Scientist: The target is a bacterial DUF2004 domain-containing protein: MNYLLNKEDFILYESKYVSTYEFDDENINVTIYKDDFTQEEIDFINKLINLYEKNLPKIALACVNSDTFKYCFPEETVESIIPKLGKPIFRRMRNTTLLIYTEHTIDNDHILDIEFEGLYEDIFDVGIDG

The starting antibody Fv, numbered sequentially along each chain, is: VH: EVQLVQSGAEVKKPGESLKISCKGSGYDFTRSFIGWVRQMPGKGLEWMGYIFPLKLGTRYSEKFKVQVTISADKSISTAYLQWSSLKASDTAMYYCARDDLLIYFGYVYDVWGQGTLVTVSS VL: DIVMTQTPLSLSVTPGQPASISCRSSQSLLTYSGVNLLHWYLQKPGQSPQLLIYEGTFRFSGVPDRFSGSGSGTDFTLKISRVEAEDVGVYYCMQSVELLLTFGQGTKVEIK

Colleague: All structures and binding effects here are computed predictions, not measurements.

Scientist: Heavy-chain Tyr107, in CDR-H3, hydrogen-bonds to target Asp129. Suppose Y107D were present. Would the antibody become a poorer binder?

Colleague: No, it is predicted to be about as good, so the starting design stays. The aspartate makes no lasting contact, and other contacts shift, with heavy-chain Arg59 now bonding to the backbone of target Ile128. The tyrosine's bond appears dispensable.

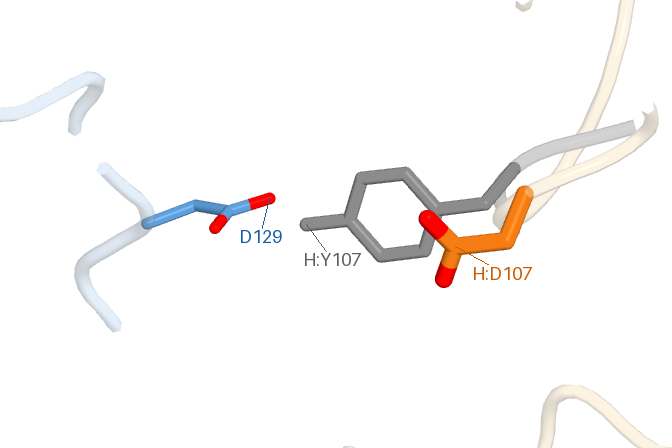
Heavy-chain Y107D beside target Asp129, with the old side chain gray, the new one orange and target residues blue. Only one of the repeated predictions is pictured each time, with dashes for its possible hydrogen bonds; some don't hold up in repeat predictions, and the text doesn't count them.

Scientist: Light-chain Ser33, in CDR-L1, rests against target Met93 and bonds backbone to backbone with Arg94 and Asn95. How does S33Q affect affinity?

Colleague: Predicted affinity falls sharply. The complex cannot be modeled reliably, so the new contacts are unknown. Where backbones come this close, glutamine may lack room.

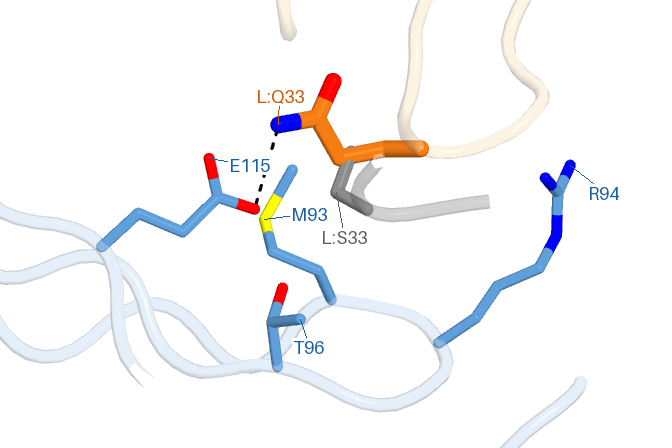
Light-chain S33Q with target Met93, Arg94, Thr96 and Glu115.

Scientist: Next door, light-chain Tyr32 lies against target Phe124. Is the Y32E variant a poorer binder than the best design so far?

Colleague: Yes, a poorer one in the predictions. Glutamate only grazes Phe124, probably because a small charged group cannot replace the broad contact between aromatic rings.

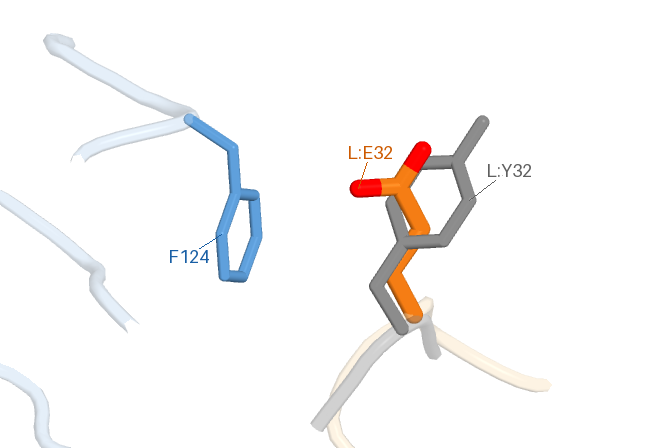
Light-chain Y32E beside target Phe124.

Scientist: Heavy-chain Tyr104, in CDR-H3, bonds through its backbone to target Arg91. Light-chain Phe58, in CDR-L2, contacts target Ser15, Tyr33 and Lys34. Would a variant with heavy-chain Y104D and light-chain F58Y bind less well?

Colleague: Yes, it is predicted to bind far less well. No trustworthy arrangement emerges, and this step alone cannot show which mutation is responsible.

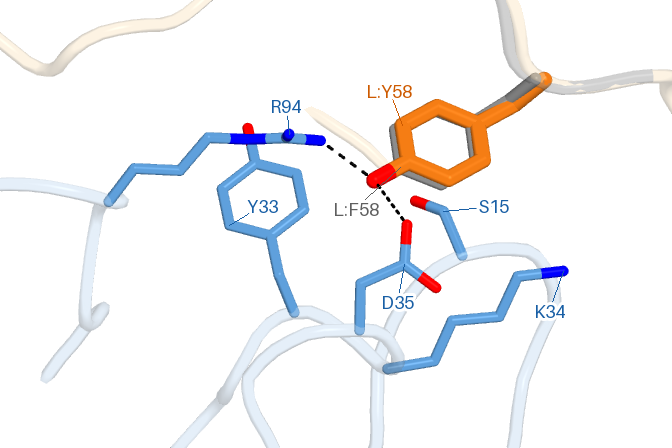
Light-chain F58Y with target Ser15, Tyr33, Lys34, Asp35 and Arg94.

Scientist: Back at light-chain Ser33, against the target's Met93 loop, would you expect S33H to loosen the antibody's hold?

Colleague: Yes, the modeled hold loosens greatly. Histidine keeps the Met93 contact and hydrogen-bonds to target Glu115, but heavy-chain Leu102 loses its backbone bond to target Arg91. Fitting the ring in may disturb the wider interface, outweighing a local gain.

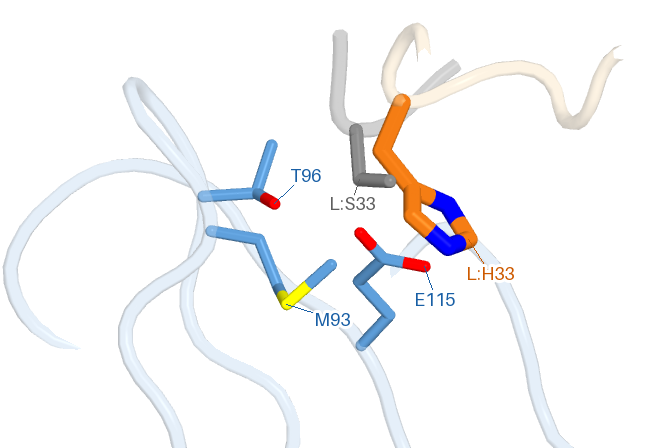
Light-chain S33H with target Met93, Thr96 and Glu115.

Scientist: Suppose light-chain S33Y replaced that same serine. Would the antibody become a poorer binder?

Colleague: Yes, a far poorer one by prediction, with no dependable structure to inspect. Together with glutamine and histidine, tyrosine suggests that this site cannot take bulk.

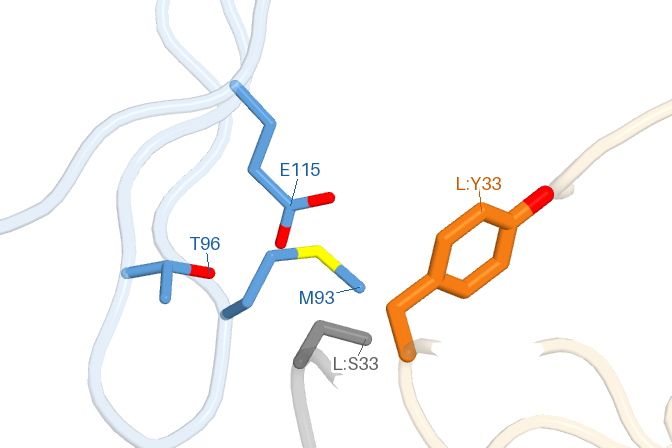
Light-chain S33Y with target Met93, Thr96 and Glu115.

Scientist: Heavy-chain Lys55, in CDR-H2, bonds to the backbone of target His104, Asp107 and His110. What happens to affinity with heavy-chain K55H plus Y104E, at the position whose backbone meets target Arg91?

Colleague: Computed affinity drops steeply, and the antibody's placement is uncertain. Histidine may lack lysine's reach and steady positive charge beside this acidic loop. Both variants with an acid at heavy-chain 104 also fare badly, though neither isolates that change.

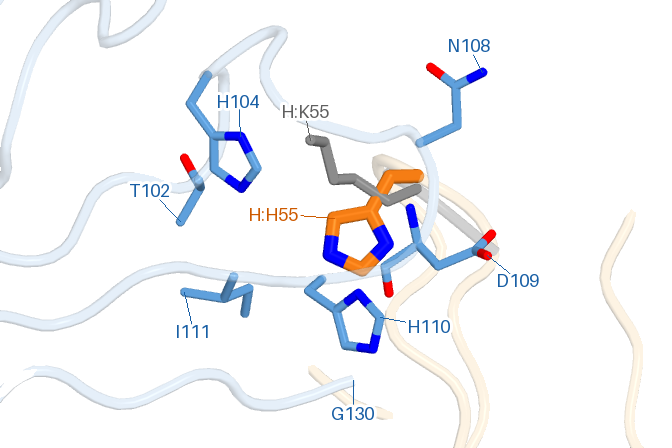
Heavy-chain K55H, laid onto the earlier design's pose, with target residues including His104, Asn108, Asp109 and His110.

Scientist: Heavy-chain Gly57, in CDR-H2, just brushes target Asp109 and Gly130. Is the G57A variant a poorer binder than the best design so far?

Colleague: No, it is predicted to be better, and G57A is carried forward. Alanine settles against target Gly130, and heavy-chain Arg59 gains a bond to that residue's backbone, although heavy-chain Tyr50 and Lys55 lose some packing. The methyl group probably fills a small gap and may steady the loop.

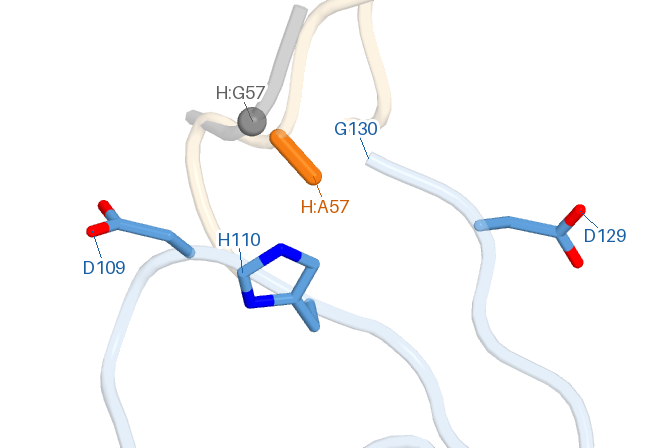
Heavy-chain G57A with target Asp109, His110, Asp129 and Gly130.

Scientist: Its neighbor, heavy-chain Thr58, scarcely reaches target Gly130. Would the T58H variant bind less well?

Colleague: No, about as well in the predictions, and it is not kept. Heavy-chain Ala57 picks up target His110, but the new histidine stays as peripheral as threonine, which may explain the tolerance.

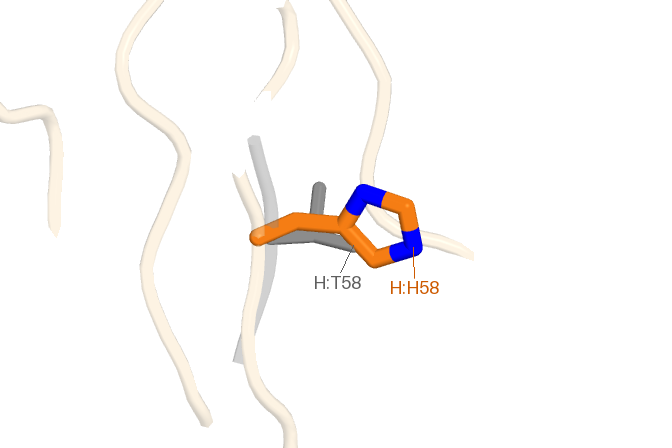
Heavy-chain T58H, with no target residue near enough to draw.

Scientist: Light-chain Phe58 sits against target Ser15, Tyr33 and Lys34. Would you expect F58Y on its own to loosen the hold?

Colleague: No, the predicted hold tightens, and F58Y joins the best design so far. The ring keeps its contacts, while the tyrosine adds hydrogen bonds to target Asp35 and Arg94. Its hydroxyl apparently finds polar partners without sacrificing packing. This points to heavy-chain Y104D as the likely problem in the earlier pair.

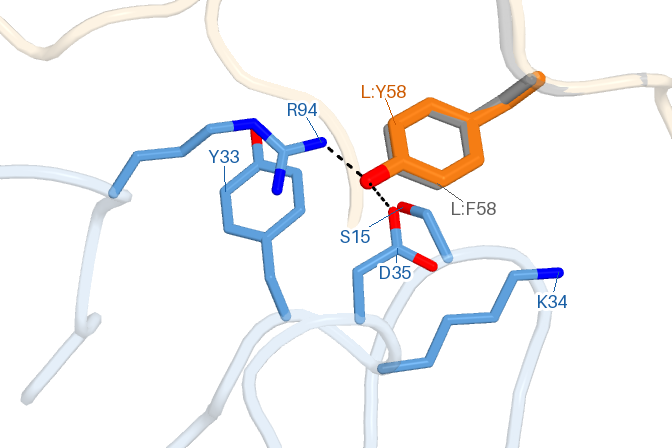
Light-chain F58Y with target Ser15, Tyr33, Lys34, Asp35 and Arg94.

Scientist: Heavy-chain Arg59, in CDR-H2, leans on target Gly130. With R59Y present, would the antibody become a poorer binder?

Colleague: Yes, that is the prediction. Tyrosine hardly meets Gly130, and heavy-chain Lys55 loses its packing against target His110. A flexible, positive side chain probably suits this acidic end of the target better than a rigid ring.

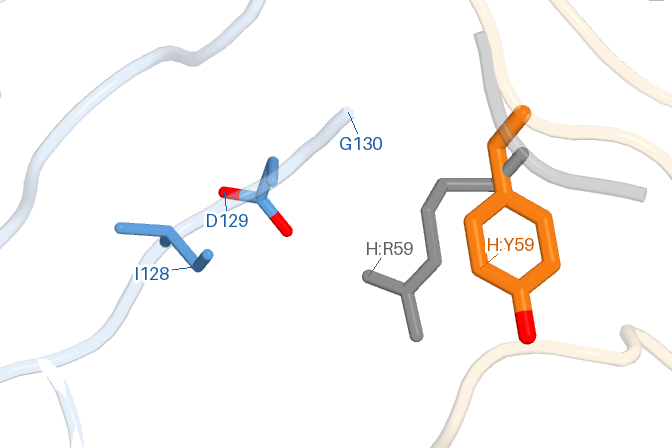
Heavy-chain R59Y with target Ile128, Asp129 and Gly130.

Scientist: In CDR-H3, heavy-chain Phe105 contacts target Met93 and Leu98, while heavy-chain Tyr107 bonds to target Asp129. How do F105P and Y107Q together affect affinity?

Colleague: Predicted affinity increases, and both are carried forward. Proline only skims target Tyr33, Arg91 and Met93, and glutamine has no stable partner, so their contacts don't explain the gain. Elsewhere, heavy-chain Lys55 and Ala57 gain packing against target His104 and His110, respectively. Proline might favor a useful loop shape, but neither mutation can be credited alone.

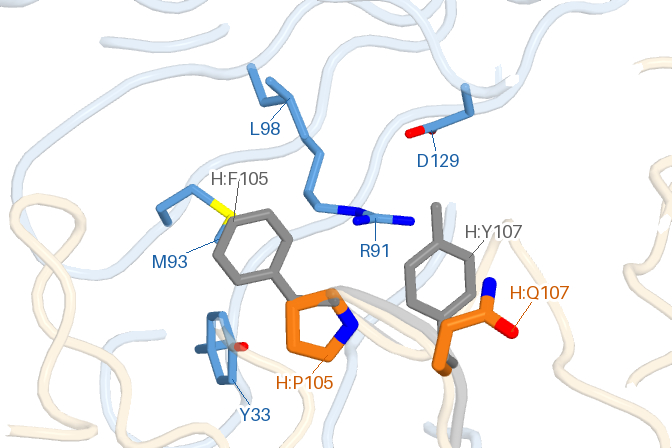
Heavy-chain F105P and Y107Q with target Tyr33, Arg91, Met93, Leu98 and Asp129.

Scientist: Heavy-chain Phe33, in CDR-H1, touches target Ile111. Light-chain Ser33 holds the target's Met93 loop and by now also bonds to Glu115. Is a variant with heavy-chain F33R and light-chain S33G a poorer binder?

Colleague: Yes, it is computed to be poorer, despite a new salt bridge from heavy-chain Arg59 to target Asp109. The introduced arginine makes little contact with Ile111, and glycine keeps the backbone bonds but gives up Met93. Lost nonpolar packing at either site could be responsible.

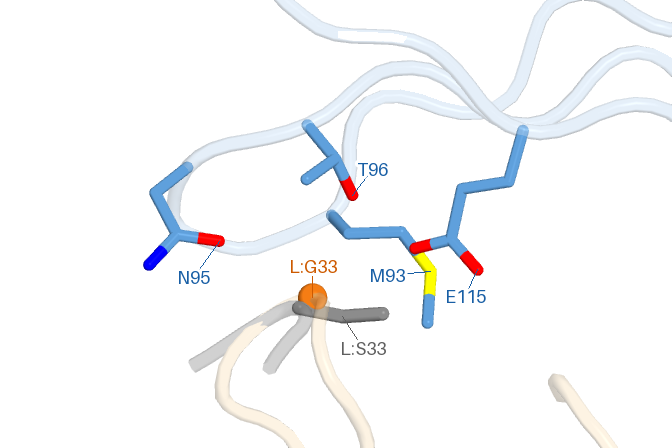
Light-chain S33G with target Met93, Asn95, Thr96 and Glu115.

Scientist: In CDR-H2, heavy-chain Phe52 covers target Thr102 and Ile111, and heavy-chain Leu54 meets target Thr102 and Glu103. Would a variant with F52N and L54T bind less well?

Colleague: Yes, far less well, as modeled. Asparagine retains only Ile111, and threonine has just a glancing contact with Thr102. The smaller, polar pair probably leaves this patch poorly covered, though their effects cannot be separated.

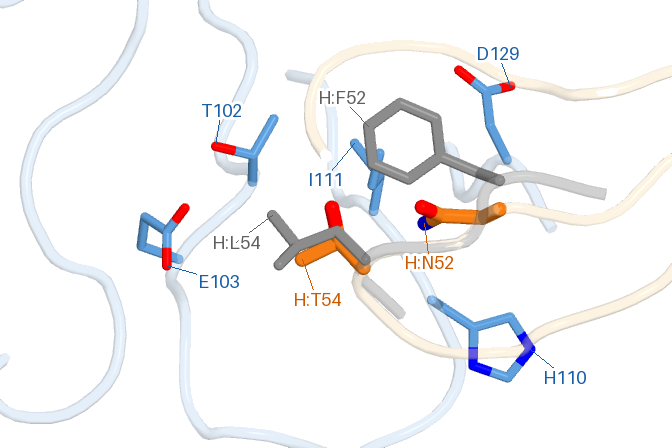
Heavy-chain F52N and L54T with target residues including Thr102, Glu103 and Ile111.

Scientist: Heavy-chain Leu56, in the same loop, has no consistent target contact. Would you expect L56I to loosen the hold?

Colleague: No, the predicted hold is essentially unchanged, so leucine stays. Isoleucine merely brushes target Asn108 and Asp109, and a conservative swap at the rim seems to matter little.

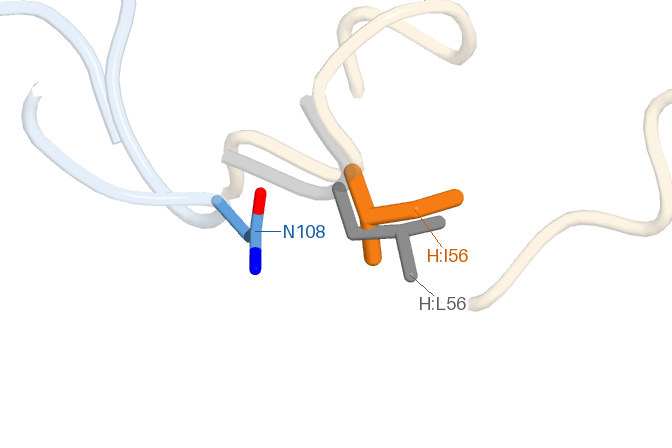
Heavy-chain L56I beside target Asn108.

Scientist: Light-chain Ser33 still bonds to target Arg94, Asn95 and Glu115. Suppose S33T were present. Would the antibody become a poorer binder?

Colleague: Yes, a much poorer one is predicted. Threonine touches target Met93 and Thr96 but loses serine's hydrogen bonds. Even one extra methyl group seems to prevent the close backbone approach, consistent with the larger replacements.

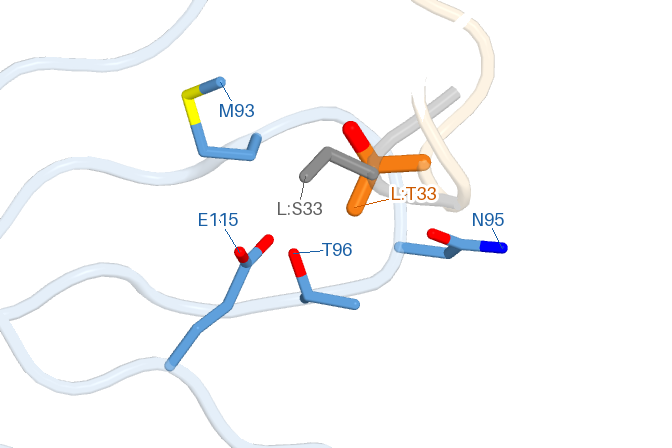
Light-chain S33T with target Met93, Asn95, Thr96 and Glu115.

Scientist: Light-chain Tyr54, in the framework, hydrogen-bonds to target Glu14 and the Ser15 backbone. Light-chain Ser61, in CDR-L2, also bonds to Glu14. What do Y54F and S61L together do to affinity?

Colleague: Predicted affinity decreases greatly. Phenylalanine simply rests against Glu14, leucine bonds to it only through its backbone, and light-chain Tyr58 loses packing with target Lys34 and Asp35. Removing both hydroxyls probably deprives the glutamate of polar partners, but each mutation's share is unknown.

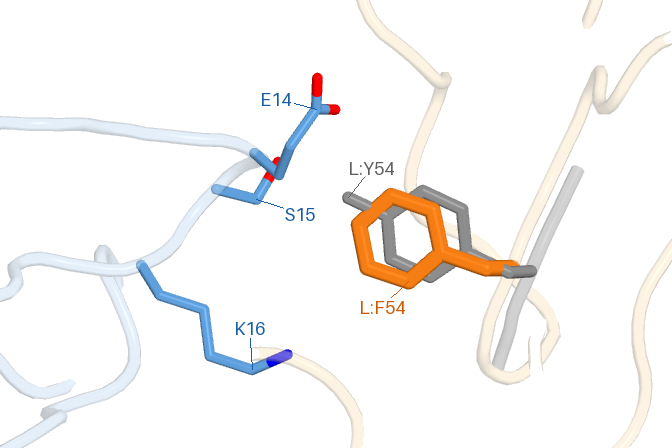
Light-chain Y54F with target Glu14, Ser15 and Lys16.

Scientist: Which design is best overall?

Colleague: The one carrying heavy-chain G57A, F105P and Y107Q with light-chain F58Y. It is predicted to bind far better than the start, with a confidently modeled interface: VH: EVQLVQSGAEVKKPGESLKISCKGSGYDFTRSFIGWVRQMPGKGLEWMGYIFPLKLATRYSEKFKVQVTISADKSISTAYLQWSSLKASDTAMYYCARDDLLIYPGQVYDVWGQGTLVTVSS VL: DIVMTQTPLSLSVTPGQPASISCRSSQSLLTYSGVNLLHWYLQKPGQSPQLLIYEGTYRFSGVPDRFSGSGSGTDFTLKISRVEAEDVGVYYCMQSVELLLTFGQGTKVEIK

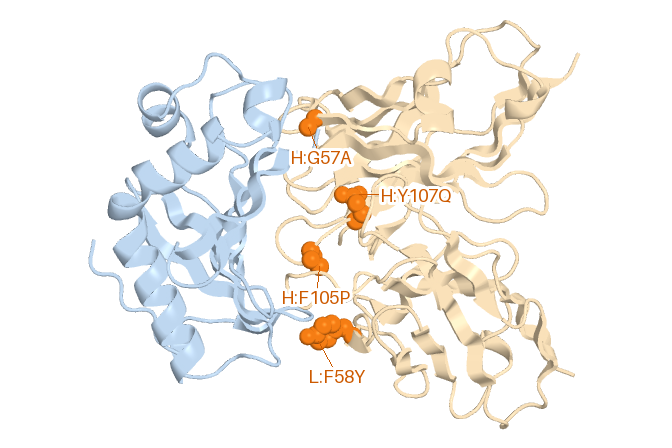
The final complex, with the target pale blue, the antibody pale orange and side chains that differ from the start as orange spheres.

Scientist: What does this target want from a binder?

Colleague: On the light chain, the predictions favor serine at 33, small enough to lie against the target's Met93 loop, and an aromatic ring at 32 against target Phe124. They prefer tyrosine at 58, reaching target Asp35 and Arg94, and, judging from a paired change, hydroxyls at 54 and 61 near target Glu14.

On the heavy chain, they favor alanine at 57 and arginine at 59 near the target's end. Paired changes also support hydrophobic residues at 33, 52 and 54 over target Thr102 and Ile111, lysine at 55, and proline at 105 together with glutamine at 107. CDR-H3 supplies backbone bonds to target Arg91 and Lys16, while heavy-chain 56 and 58 tolerate the swaps tried.

The predictions argue against anything larger than serine at light-chain 33, against trading packed hydrophobic side chains for polar ones, and probably against acids at heavy-chain 104.